The target is a YgiT-type zinc finger domain-containing protein from Mycoplasmatota: MPKYFNTIKLKISDEEKKLRLEDYRYALENGYYFGPPVDIDDFMNKDIFDEFVRFKCLNCGTEHDEEYDILLEIWDESISDYPKIYCENCGKESSVPLDVYHKQTLKVFR

The starting design is a 91-residue minibinder: MKVRDPADSLEEIVRFARRHLPLIADEVAEAVREFESRGAFQYDARFTDSEGNRWRVSLYRLDPGKPPVLANIKRESGSSPGLSAVLIVLR

Computed backbone of the complex, before any changes:
């Protein structure tokens, strides 16, 4: 688990489940679905959660949430302790996980 | 579940969009070109298609200097038929 990632779980709505099933069916029909088969009744009847990590920009302070599974794909623990990403408000690559933001701003004397 | 599609190259991301996401294929192609030219870890683009749907395209690298491994394409608003979200994973 990444050292500085606290995650936020957001339950997806029934409407979002329907969209994901439509996307699943489209992928099956077009021969490019490579995941496990989906039991549709099971998928619709259980709670599904998306996980996010909250980020905050060291330059402008804008907060935003990024999908946890995307971060796990792009973050290389052998290179850095945390991902640093682009901030859409100011355009700088200065947005860091919220826990990292608090640690860096508490150090004060950068 | 999120639809995932393996791809071998950046050109396959654009070809996927031309085949399955024609309303945004030109914008996906432009995002791929800009991402390559910048050499960055990530690139985000947001735009509106001709039917009023709003989209986000996010491109990510696993390692510096390698082709991107992920294209996360998601409709953020709108209701046109067809795919609304796909995560394309380069191998």
């Amino acid at each position: 688990m990444p050292k500085y990632f606290n995650t936020i779980k957001l339950k997806i709505s029934d409407e979002e489940k329907k969209l994901r099933l439509e996307d699943y069916r489209y992928a099956l029909e077009n021969g490019y679905y490579f995941g496990p088969p989906v039991d549709i009744d099971d998928f619709m009847n259980k709670d599904i959660f998306d996980e996010f990590v909250r980020f905050k920009c060291l330059n402008c302070g804008t907060e935003h949430d990024e999908e946890y599974d995307i971060l796990l794909e792009i973050w290389d623990e052998s290179i850095s302790d945390y991902p640093k990403i682009y901030c859409e408000n100011c355009g700088k690559e200065s947005s860091v996980p919220l826990d990292v933001y608090h640690k860096q701003t508490l150090k004060v004397f950068r | 579940m999120k639809v995932r599609d393996p791809a071998d190259s950046l050109e396959e991301i654009v070809r996927f969009a031309r085949r399955h996401l024609p309303l945004i294929a030109d914008e996906v192609a432009e995002a791929v070109r800009e991402f390559e030219s910048r050499g960055a870890f990530q690139y985000d683009a947001r735009f509106t298609d001709s039917e009023g749907n709003r989209w986000r395209v996010s491109l990510y690298r696993l390692d510096p200097g390698k082709p991107p491994v992920l294209a996360n394409i998601k409709r953020e608003s709108g209701s046109s038929p067809g795919l609304s979200a796909v995560l394309i994973v380069l191998r």

The site includes an aromatic patch (target Tyr26, Tyr32 and Phe34) near target Asp23, a helix where target Ile70 and Ile74 lie among acidic residues, and a loop region bearing target Tyr86, Glu88 and Glu93. The binder covers these with its N-terminus, first helix, strands and loops. All structures and binding outcomes here are computed, and none is measured experimentally.

Trial 1 changes binder Val3 to Tyr, and predicted binding is about the same, so the start remains the running best. The loop valine rests against target Asp23, Ala27 and Tyr32, whereas tyrosine finds no lasting partner. The binder shifts and its Asn72 gains a hydrogen bond to target Glu67, which may compensate.

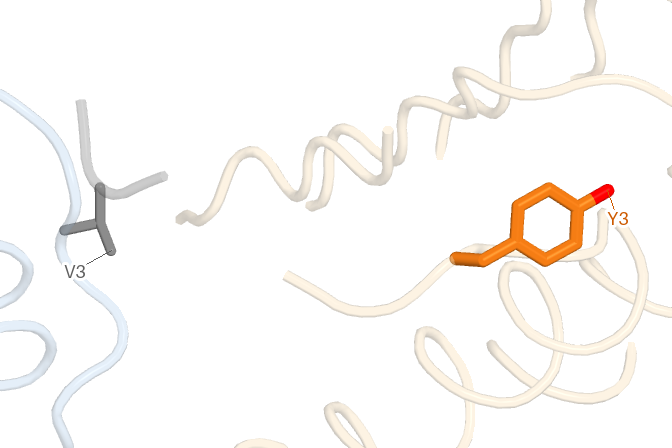
Val3 to Tyr, with the old binder overlaid on the new pose, the old side chain gray and the new orange; target residues, blue in close-ups, are too distant to appear. In every panel, a dashed line is a polar contact in that particular model; only those that persist from model to model count as bonds in the text.

Trial 2, Arg61 to Val, is computed to be strongly unfavorable and is discarded. This third-strand arginine has no stable target contact, yet the edited binder cannot be placed reliably. The contacts do not explain this.

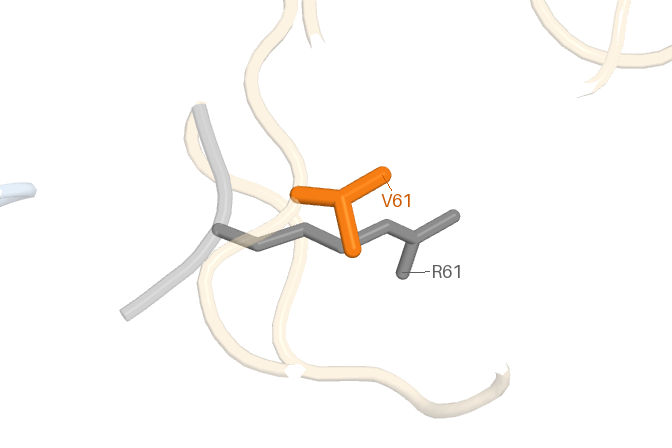
Arg61 to Val, with no target residue near enough to draw.

Trial 3 combines Phe41 to Ser with Asp63 to Pro, and the modelled interface improves greatly. Both positions are in loops. Serine hydrogen-bonds to target Glu93, which phenylalanine only grazed, and proline lies against target Asp76, where aspartate had no partner. A hydroxyl and one fewer negative charge plausibly suit these acidic surroundings, though neither edit can be credited alone. Both are carried forward.

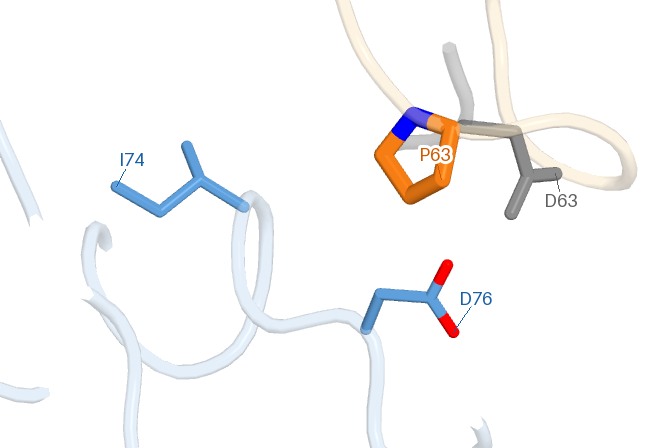
Asp63 to Pro, with target Ile74 and Asp76.

In trial 4, His20 to Asn leaves the prediction essentially unchanged and is not kept. Both side chains reach from the first helix to pack against and hydrogen-bond with target Tyr26 and Tyr32, suggesting that an amide can stand in for the imidazole.

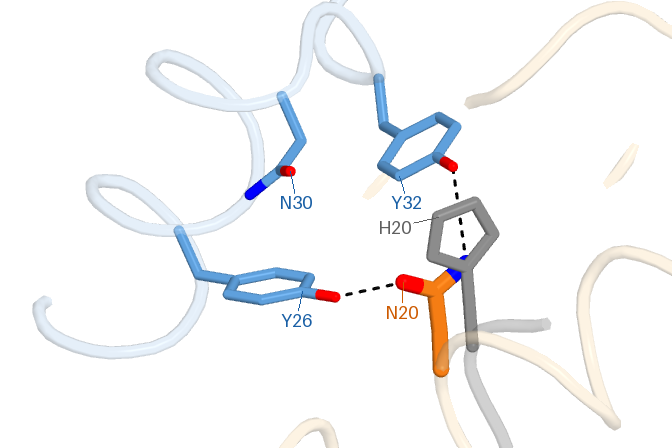
His20 to Asn, with target Tyr26, Asn30 and Tyr32.

Trial 5, Ser79 to Asn, is computed to be neutral, and the running best stands. This loop position trades packing against target Leu19 for a hydrogen bond to target Glu15, apparently an even exchange.

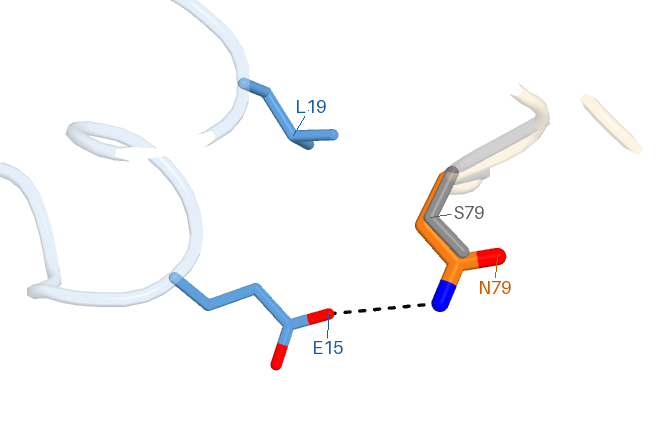
Ser79 to Asn, with target Glu15 and Leu19.

Trial 6 changes Arg75 to Tyr and gives a poorer predicted binder, which is dropped. From the fourth strand, tyrosine packs against target Leu19, which arginine only brushed. The binder's N-terminal contacts also rearrange, with both gains and losses, leaving no clear cause.

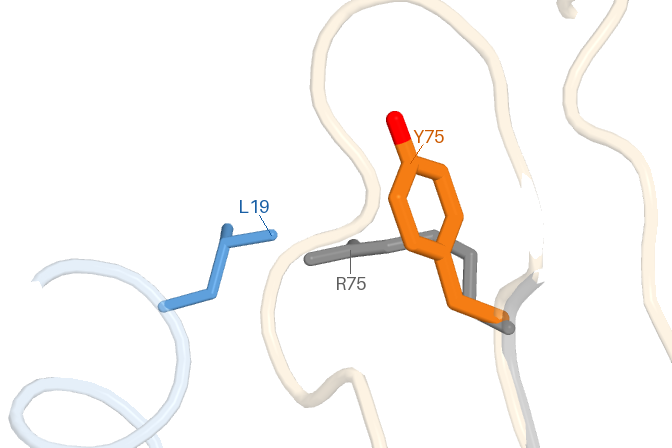
Arg75 to Tyr, with target Leu19.

Trial 7, Asp5 to Val, is computed to be favorable and becomes the running best. Either first-strand residue lies against target Tyr32, but a nonpolar side chain probably suits the ring better than a carboxylate does. Among nearby rearrangements, binder Lys2 gains a salt bridge to target Asp69.

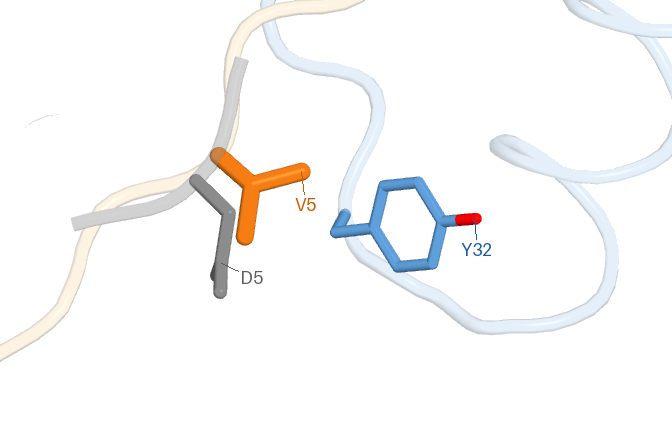
Asp5 to Val, with target Tyr32.

With Leu70 to Arg in trial 8, the modelled interface deteriorates, so leucine stays. This fourth-strand leucine packs against target Glu73. Arginine adds salt bridges to target Asp69 and Glu73 and touches target Ile70, but binder Ser41 and Lys66 lose backbone-mediated hydrogen bonds to target Glu93 and Trp75, respectively. The new charge pairs may not repay the disruption elsewhere.

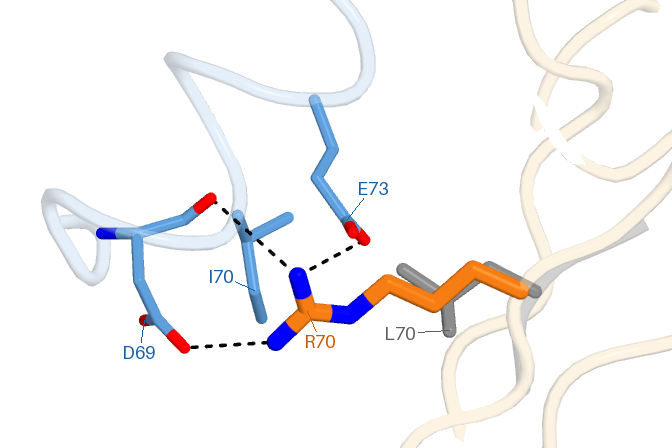
Leu70 to Arg, with target Asp69, Ile70 and Glu73.

Trial 9 pairs Arg4 to Lys with Lys66 to Glu; the result is a poorer predicted binder and is set aside. In the first strand, the shorter lysine loses arginine's salt bridge to target Glu73. At loop position 66, glutamate loses lysine's hydrogen bonds to the backbone of target Leu72, Glu73 and Trp75, as expected of a group that cannot donate to carbonyls. Either loss could be responsible.

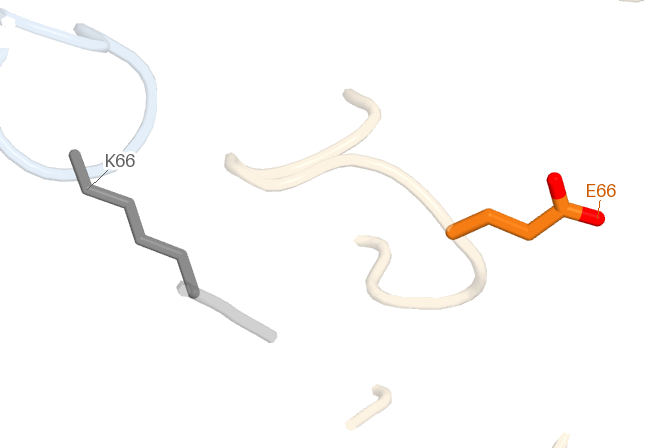
Lys66 to Glu, with the old binder overlaid on the new pose and no target residue within drawing range.

Trial 10, His20 to Ala with Ser84 to Tyr, is computed to be unfavorable, and neither edit is kept. Alanine still touches target Tyr32 but gives up target Tyr26 and Asn30. The loop tyrosine replaces serine's side-chain hydrogen bond to target Asp23 with bonds to target Glu16 and Arg20. The losses seem to outweigh the gains, although the two edits' shares are unknown.

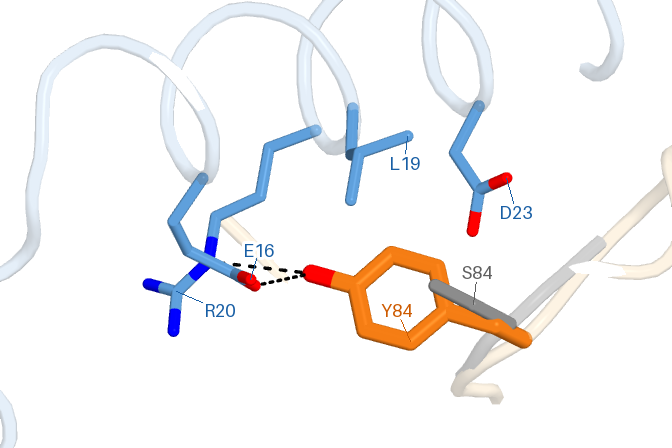
Ser84 to Tyr, with target Glu16, Leu19, Arg20 and Asp23.

Trial 11 changes Lys2 to Arg and Ser84 to Pro, and the modelled interface deteriorates. Arginine preserves the N-terminal salt bridges to target Glu67 and Asp69. Proline has neither a hydroxyl nor a backbone NH, and the hydrogen bonds from binder positions 84 and 85 to target Asp23 disappear. That is a plausible cause, though not isolated, and both edits are dropped.

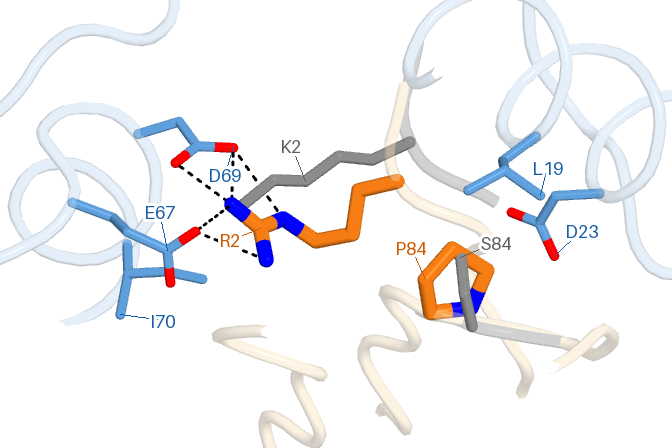
Lys2 to Arg and Ser84 to Pro, with target Leu19, Asp23, Glu67, Asp69 and Ile70.

In trial 12, Asp44 to Ile yields a better predicted binder and is carried forward. The second-strand aspartate touches target Tyr86 but sits near the negative charges of target Glu66 and Glu88. Isoleucine packs against target Tyr86 and Glu88, probably relieving that repulsion, and binder Arg56 gains a salt bridge to the latter.

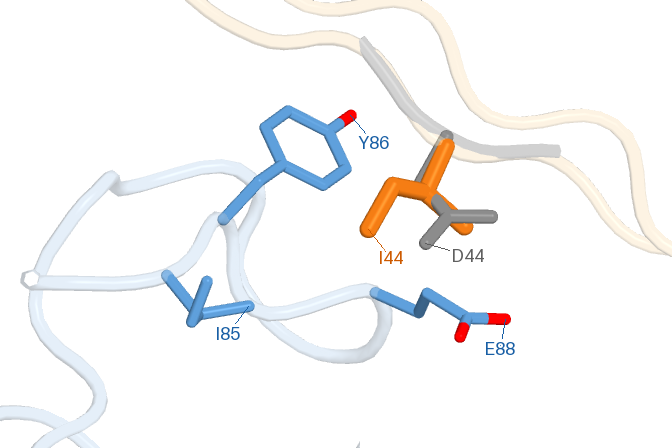
Asp44 to Ile, with target Ile85, Tyr86 and Glu88.

Trial 13, Met1 to Leu with Leu83 to Trp, makes little computed difference and is not adopted. Leucine retains the N-terminal packing against target Arg20, Val38 and Phe43, but not Tyr24. The loop tryptophan still lies against target Asp23 and Tyr26 and adds a backbone hydrogen bond to the former, while binder His20 loses its bond to the latter. These changes may cancel.

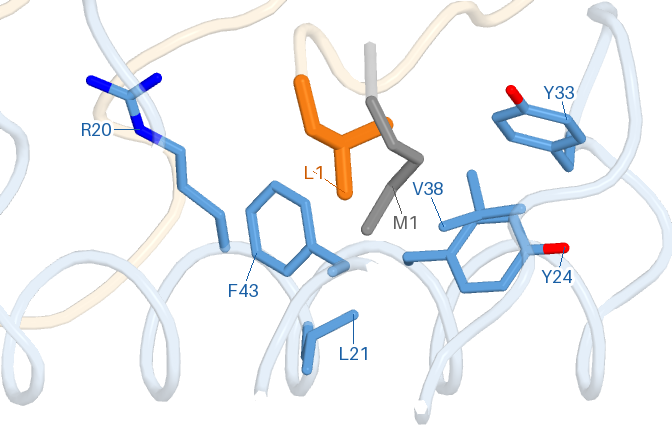
Met1 to Leu, with target Arg20, Leu21, Tyr24, Tyr33, Val38 and Phe43.

After Ile44 to Met in trial 14, the modelled interface holds level, and isoleucine remains. Both pack against target Tyr86 and Glu88, suggesting that nonpolar character matters more here than exact shape.

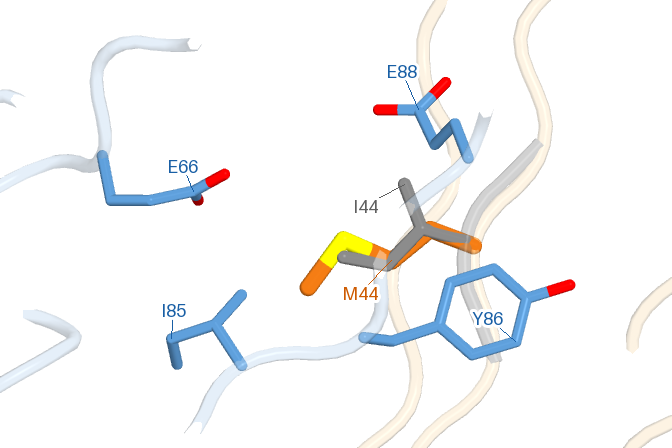
Ile44 to Met, with target Glu66, Ile85, Tyr86 and Glu88.

Trial 15 joins Arg46 to Lys with Ala85 to Tyr and is computed to be unfavorable, leaving the running best unchanged. Lysine keeps the second strand's salt bridge to target Glu88. The fifth-strand tyrosine retains the backbone bond to target Asp23 and reaches target Arg20 and Glu67, but binder Lys74 and Arg4 lose their salt bridges to target Glu67 and Glu73, respectively. The ring may compete with existing partners, though its effect is not isolated.

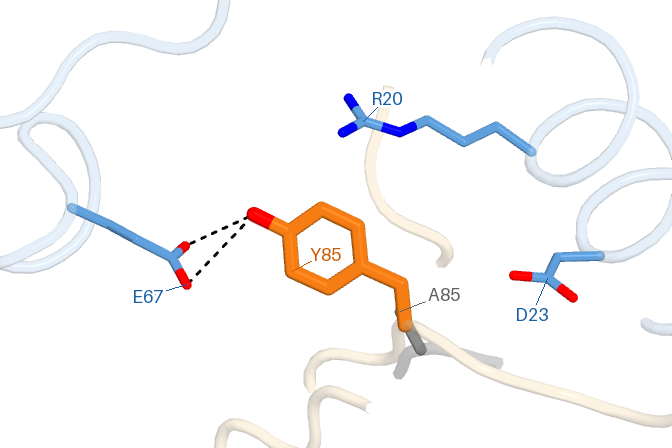
Ala85 to Tyr, with target Arg20, Asp23 and Glu67.

Trial 16, Leu70 to Pro, produces a far poorer predicted binder and is rejected. This position loses contact with target Glu73, the binder shifts, and its Met1 leaves target Val38 and Phe43. Proline fits strand hydrogen bonding poorly and may distort the sheet.

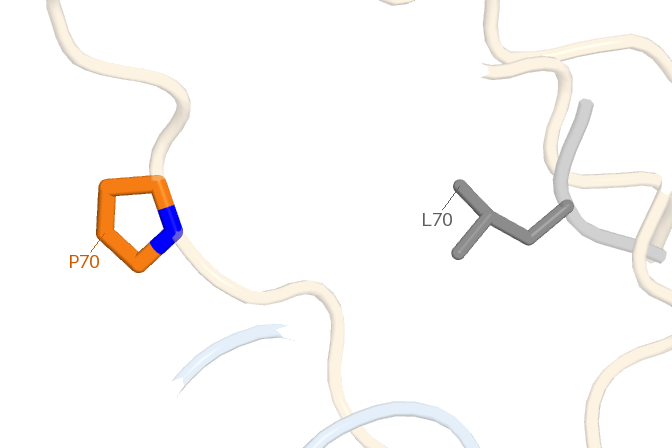
Leu70 to Pro, with the old binder overlaid on the new pose and no target residue close enough to show.

Trial 17 combines Leu70 to Phe with Arg75 to Lys, and the modelled interface deteriorates, so neither is retained. Phenylalanine packs against target Ile70 instead of Glu73, while lysine loses arginine's faint contact with target Leu19. These modest differences do not clearly explain the outcome.

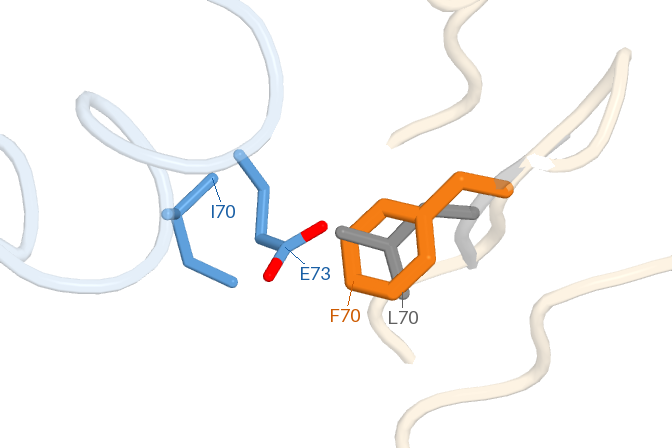
Leu70 to Phe, with target Ile70 and Glu73.

The best variant overall is that of trial 12, a far better predicted binder than the start, carrying Asp5 to Val, Phe41 to Ser, Asp44 to Ile and Asp63 to Pro: MKVRVPADSLEEIVRFARRHLPLIADEVAEAVREFESRGASQYIARFTDSEGNRWRVSLYRLPPGKPPVLANIKRESGSSPGLSAVLIVLR

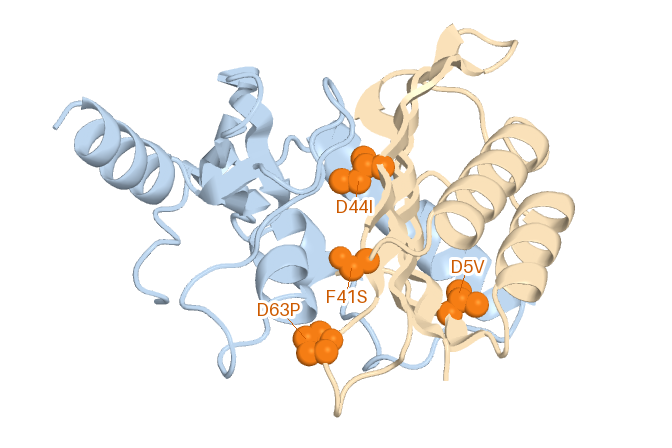
The final complex, with the target pale blue, the binder pale orange and the side chains that differ from the start as orange spheres.

Against this target, the predictions favor nonpolar side chains over aspartate at two binder positions: valine at 5, against target Tyr32, and isoleucine or methionine at 44, against target Tyr86 and Glu88. They strongly favor binder Ser41 and Pro63 as a pair, facing target Glu93 and Asp76. Binder Met1 and Tyr60 supply further modelled packing, while binder Lys2, Arg4, Arg46, Arg56 and Lys74 pair with the target's acidic residues. The preferred variants also keep histidine or asparagine at binder position 20 beside target Tyr26, leucine at 70, and serine and alanine at 84 and 85 for hydrogen bonds to target Asp23.

In the binder, the predictions disfavor valine at 61, tyrosine at 75, and arginine or especially proline at 70. Paired edits also caution, less directly, against glutamate at 66, phenylalanine at 70, proline or tyrosine at 84, and tyrosine at 85. A larger side chain that adds contacts is often no better in the model, particularly when established hydrogen bonds or salt bridges are lost in exchange.